# A helical minibinder against a DUF4142 domain

The site on this DUF4142 domain-containing protein from Sphingobacteriaceae is a chemically mixed, largely helical surface. Valine, isoleucine, methionine and proline lie among glutamines, serines and acidic residues, so a binder has to cover nonpolar patches while accommodating polar groups that would otherwise face water.

Target sequence: MLLRIKQTTMDTQYSFQANLFSLNYWRIMQAFFCCWLLCTSCHKEDTGAYALSSEAFYAMAVSEQKYQQLLNEELSKITSHVRFPEIAKQRIEKSKKYMSELNSVVGVFAEDSSTAIGDENMERLIRLRKLAGDNFKKELVRMTIESDQQLISIHVRAVSPTGAKDPRLRDWAEQMMPTLTENLAEIQLLR

Starting binder, 65 residues: MSDDLDALTKQDLRVLIKLALRKAKNPEEGRKLAEEFEKELAKDPDLSSLKRIAFRALRVGYRRR

Folding the sequences together gives this model.
Amino acid sequence: MLLRIKQTTMDTQYSFQANLFSLNYWRIMQAFFCCWLLCTSCHKEDTGAYALSSEAFYAMAVSEQKYQQLLNEELSKITSHVRFPEIAKQRIEKSKKYMSELNSVVGVFAEDSSTAIGDENMERLIRLRKLAGDNFKKELVRMTIESDQQLISIHVRAVSPTGAKDPRLRDWAEQMMPTLTENLAEIQLLR
Amino acid sequence: MSDDLDALTKQDLRVLIKLALRKAKNPEEGRKLAEEFEKELAKDPDLSSLKRIAFRALRVGYRRR
């Protein structure tokens, strides 16, 4: 047990610190070991539940993108401030590129099983449709921010150490992260 | 004002910063950001501070064309 956990932890934590100072590395390792013990004592639920397989990543990414496409359409209709249609247009273009690239990386066989928007997001859309005026606009922005954060989380979970095994998919998912954080920063301006 | 409704977790941000630093061409800048992240994490912060550091690390790790 100790050797398995130590080997995995050392590969991820120690590699980015080991090159600079061997004595400082030893002292840093002792500090990380204390923090690590606290984390592992509370890790009952991390028996692989965090990471996303290639198949789970694709399904969740496509589902979230379909949800975002509906949110972006609604953003494009808000004309009370010029920034809303401008940001929506950019988001729509980026979403088309995202889907085209994702499907190219994964191939043809994944398209049908991942077309549904998730139940929680559908419930959010239903509740959104009951709002009007400023309340609708505020909730739409909040939902869009939440979805951008969820998409970043989906990507992080897929590229985590035990995540997606397909190297093309992992590489693409990792390379997309700067774009996803830019999208989040841009929508946050609409708060 | 999304007070506690963040879909990103501390675990997500920790993984993100490790990935970004693995890509960094400048090890000193990468180490500095990792130290800043751990210092901020030790303060029991809200997630916005941790996100700022992790997203900066992503920009540092991103390769130029």

All structures and changes in binding described here came from computation, not from measurement.

## The N-terminal loop and helix 1

In the starting model, the binder's N-terminal loop lay against target Q149, Q150, I152 and S153. Its helix 1 ran past target Y50 and V156, and its helix 3 covered the target from M177 to L184. Each design was built from the working design, the best so far, and compared with it.

With Q11Y/E38W, predicted binding was far weaker. Binder Q11 in helix 1 had rested against target Y50, while E38 in helix 2 had no lasting contact. The variant could not be placed reliably, so it was unclear which bulky aromatic was at fault.

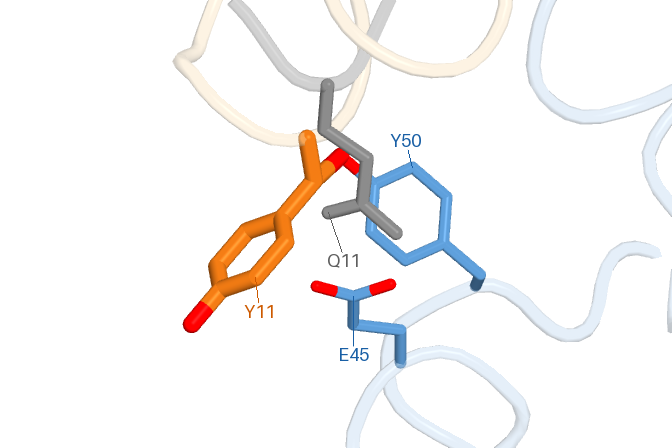
Q11Y beside target E45 and Y50, with the old side chain in gray, the new one in orange and target residues in blue. Here and below, any dashes link polar atoms that lie close in one sampled model; some don't hold up in repeat predictions, and the text doesn't count them.

L8G/L19V was expected to reduce affinity sharply. Binder L8 had nestled against target Q149, I152 and S153, and L19 against target V159. No dependable binding mode emerged. Glycine removes the side chain and loosens the backbone, a plausible cause, though the swaps were not separated.

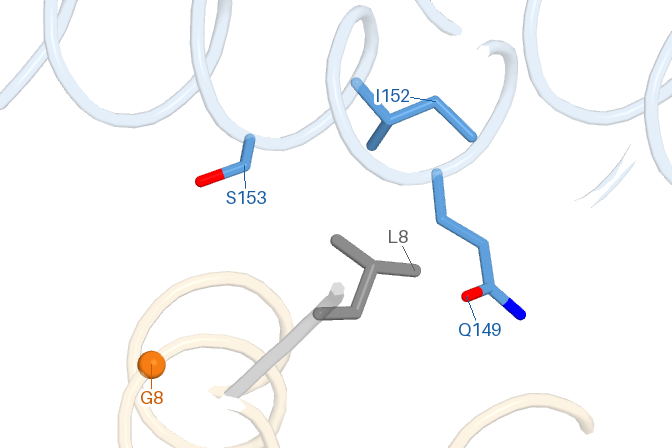
L8G laid onto the earlier pose, with target Q149, I152 and S153.

The L21F/E38L design was much less likely to bind, by the model. Neither original residue had steadily touched the target, yet the variant had no clear placement. The contacts did not explain this; an effect on the binder's own fold was possible.

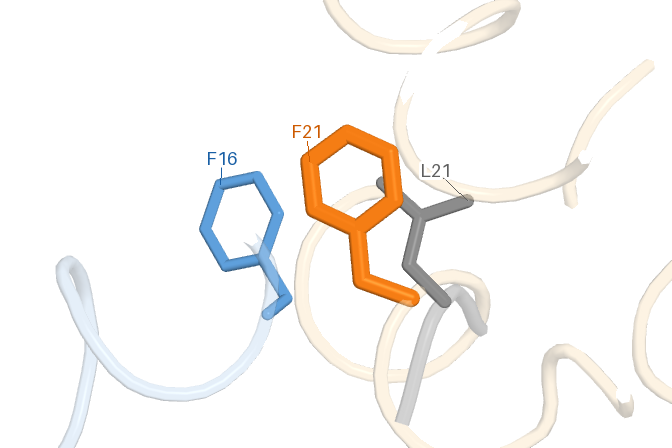
L21F superimposed on the earlier pose, with target F16.

The modelled interaction got weaker with S2V/L8M. Binder position 2 made no stable contact before or after. M8 kept target Q149 and I152 but lost S153, and the binder shifted, bringing D12, L19 and F55 against target V156, E174 and I152, respectively. Branched leucine may have fitted this spot better than flexible methionine. The starting sequence remained the working design.

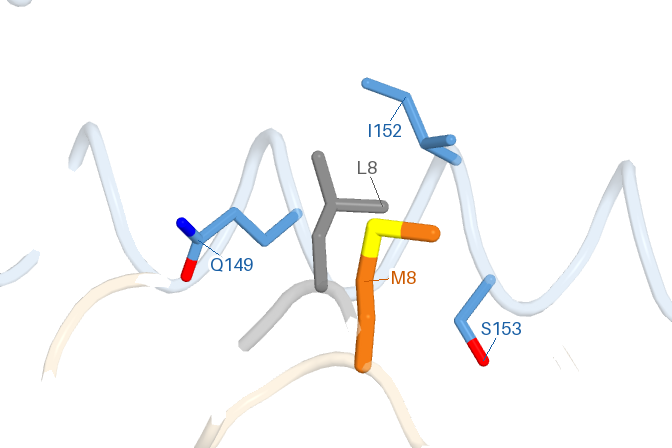
L8M with target Q149, I152 and S153.

## The loop and helix 3

For A7V/Y62F, predicted binding was stronger. Binder V7 still lay against target Q149 and Q150, although the backbone hydrogen bond to Q149 was gone. In helix 3, Y62 had touched only target P178, whereas F62 also reached target E174 and Q175. Binder D12 gained target V156, and L19 gained target E174 and M177.

Valine offers more nonpolar surface, and phenylalanine has no hydroxyl to strip of water, so either could have helped. Both swaps entered the working design.

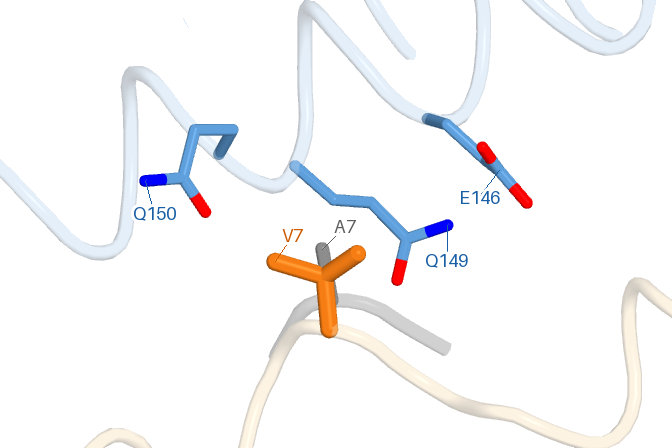
A7V with target E146, Q149 and Q150.

## Helix 1 and its neighbours

K10L/D12R made the modelled interaction far weaker. Binder K10 had no steady partner, but D12 had hydrogen-bonded to target Y50 and S153. The variant found no convincing pose. Long, positive arginine probably could not replace a short carboxylate that accepts bonds from hydroxyls.

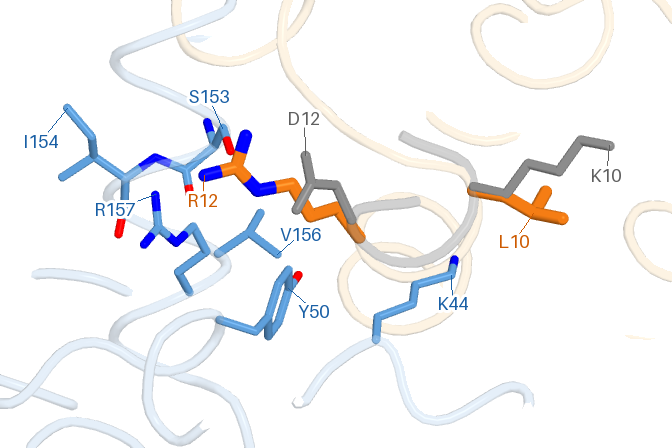
D12R and K10L laid onto the earlier pose, with target residues including Y50, S153, V156 and R157.

V15R/L19V left predicted binding about the same. Binder R15 kept target V156 and S160 and added P161, while V19 still reached target E174 and M177. Binder D12 lost its contact with target V156. Arginine's hydrocarbon stem may have stood in for valine. Neither swap was kept.

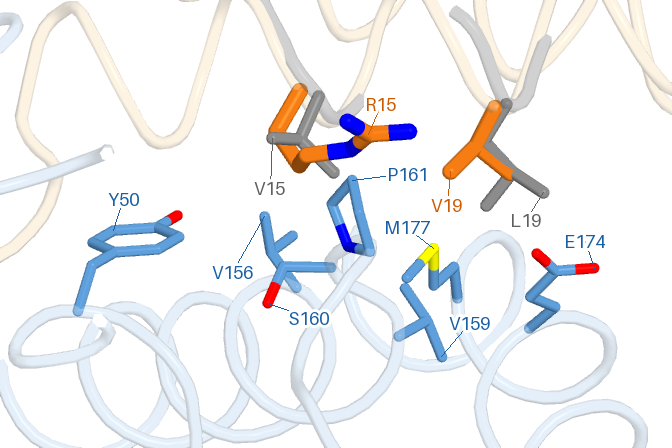
V15R and L19V with target residues including V156, S160, P161, E174 and M177.

A large drop in affinity was predicted for L8E/Q11D. Binder L8 had covered the patch around target I152, and Q11 had leaned on target Y50; the variant's placement was uncertain. Burying a carboxylate where leucine had sat would probably be costly, although the shorter side chain at position 11 may also have mattered.

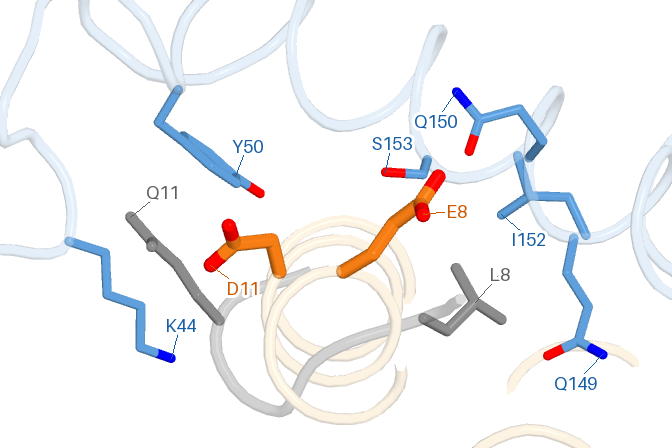
L8E and Q11D overlaid on the earlier pose, with target residues including Y50, Q149, I152 and S153.

L16M/R59K was expected to enhance affinity. Binder L16 had touched target V156, and M16 kept that contact while extending to target M177. Position 59 had no steady contact as either residue. Methionine's longer, flexible chain plausibly bridged the two nonpolar target residues, though its effect was not isolated. Both swaps joined the working design.

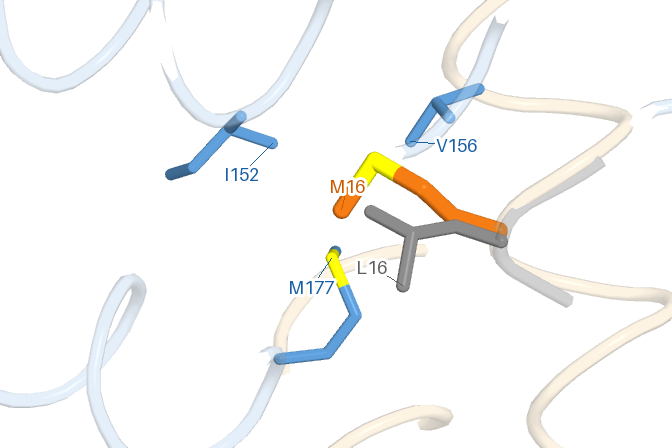
L16M with target I152, V156 and M177.

With V7K/D12N, the binder was far less likely to bind, by the model. K7 lost target Q150 and sat near the like charge of target R124. N12 kept the hydrogen bonds to target Y50 and S153 but no longer packed against Y50. The binder also moved, separating V15 from target S160. Charge repulsion, poorer hydrogen bonds from a neutral amide, or both could have been responsible.

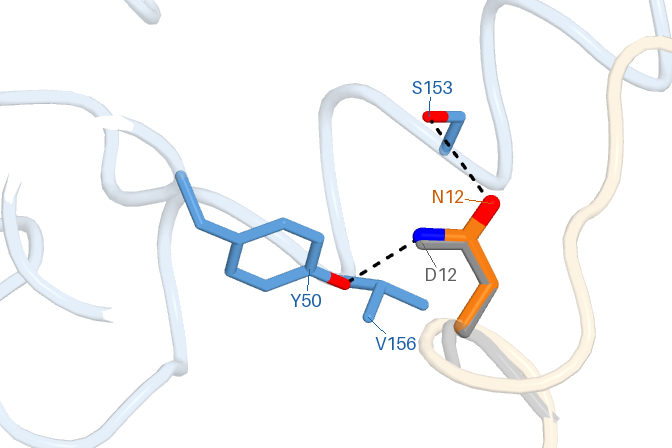
D12N with target Y50, S153 and V156, the old binder laid onto the new pose.

Q11E/L41A made no appreciable difference to predicted affinity. Binder E11 rested on target Y50 as glutamine had, and position 41 in helix 2 remained without a steady partner. Glutamate's similar length and shape probably preserved the contact. The working design was unchanged.

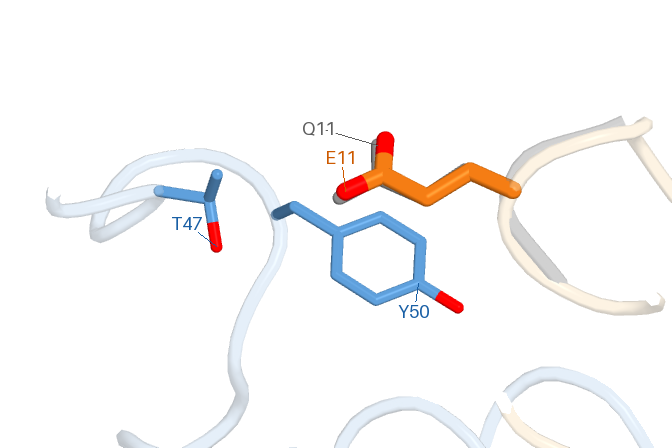
Q11E with target T47 and Y50.

## Helices 1 and 3 around target M177

Predicted binding was much weaker for M16F/F62Y. Binder F16 kept target V156 and M177 and added I152 and T181, while Y62 traded packing against target E174 for a hydrogen bond to it. Binder L19 gained target V159 and L58 gained target T181, but K23 stopped packing against target E174.

The added contacts did not explain the loss. A rigid ring at position 16 may have crowded the interface, or the restored hydroxyl may have been costly to bury.

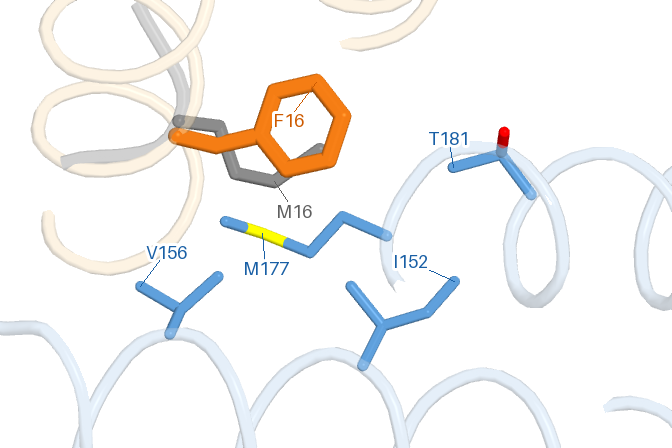
M16F with target I152, V156, M177 and T181.

## The loop and helix 1 around target S153

L8T/L19R greatly weakened the modelled interaction. Binder L8 had lain on target Q149, I152 and S153, and L19 on target E174 and M177. No trustworthy pose was found. Threonine may have been too short and polar, and arginine may have brought charge too near a nonpolar patch.

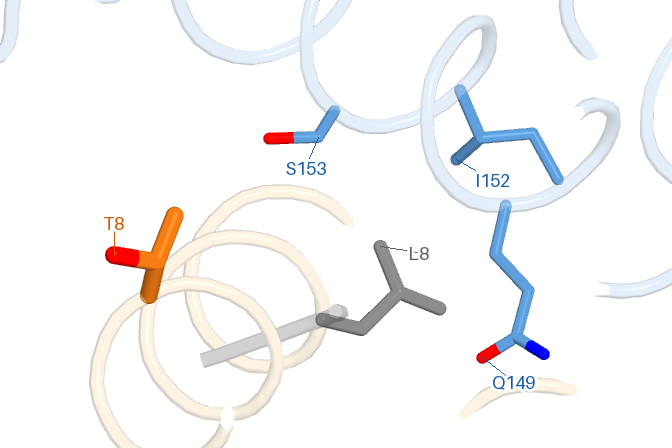
L8T laid onto the earlier pose, with target Q149, I152 and S153.

S2Y/L8Q was expected to reduce affinity by a wide margin. Binder S2 had made no lasting contact, and the variant could not be positioned with confidence. Glutamine is near leucine in size but polar, so the loss of nonpolar contact with target I152 was a likely contributor.

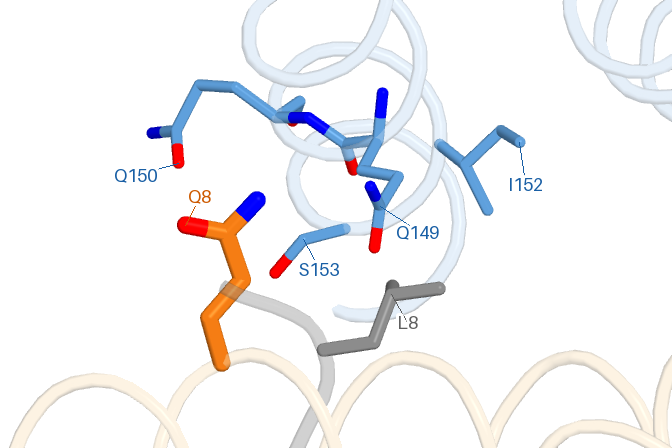
L8Q superimposed on the earlier pose, with target Q149, Q150, I152 and S153.

By the model, L5S/D12I was far less likely to bind. Binder L5 had only grazed target Q149, whereas D12 had hydrogen-bonded to target Y50 and S153. The variant had no reliable pose. Isoleucine's side chain cannot form those bonds, which seemed the likelier cause.

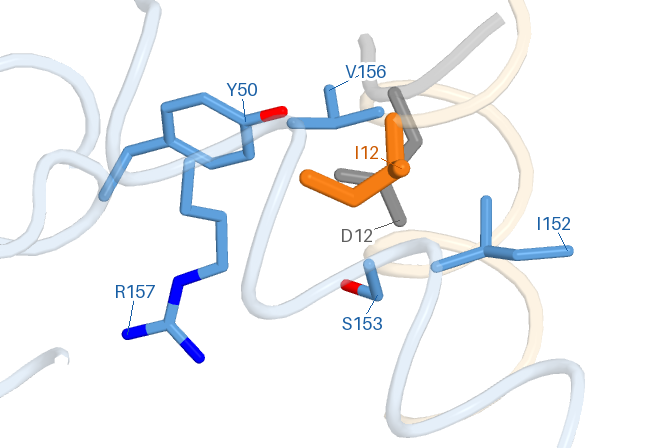
D12I overlaid on the earlier pose, with target Y50, I152, S153, V156 and R157.

## The whole interface

The best design carried A7V/L16M/R59K/Y62F. Its predicted binding was far stronger than that of the start, and its interface was modelled with confidence.

Final sequence: MSDDLDVLTKQDLRVMIKLALRKAKNPEEGRKLAEEFEKELAKDPDLSSLKRIAFRALKVGFRRR

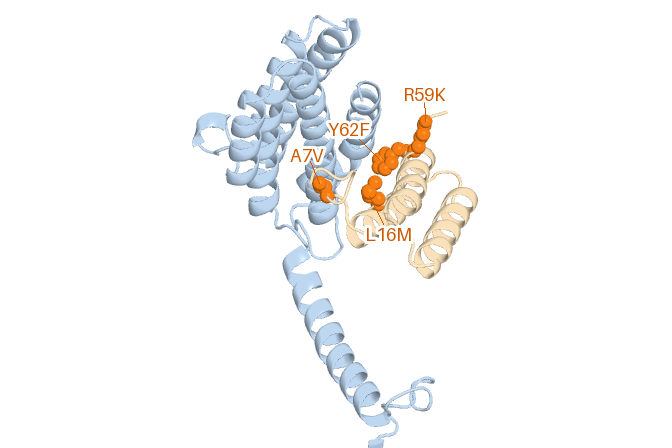
The final complex, with the target in pale blue, the binder in pale orange and side chains that differ from the start as orange spheres.

The predictions favored leucine at binder position 8, against target Q149, I152 and S153, and aspartate at 12, hydrogen-bonded to target Y50 and S153. Every design that replaced either fared worse, although swaps always came in pairs, so individual preferences are inferences.

Around these, the predictions favored valine at binder position 7, methionine at 16 across target V156 and M177, and phenylalanine at 62 against target E174 and P178. Binder L19, F55 and L58 supplied further nonpolar packing, and R22 and K23 formed salt bridges with target E174. There was some latitude in the binder: glutamine or glutamate at 11, and arginine at 15 together with valine at 19.

The models argued against glycine, polar or charged residues at binder position 8, losing the carboxylate at 12, a positive charge at 7 near target R124, and phenylalanine at 16 combined with tyrosine at 62. Additional contacts alone did not ensure stronger predicted binding.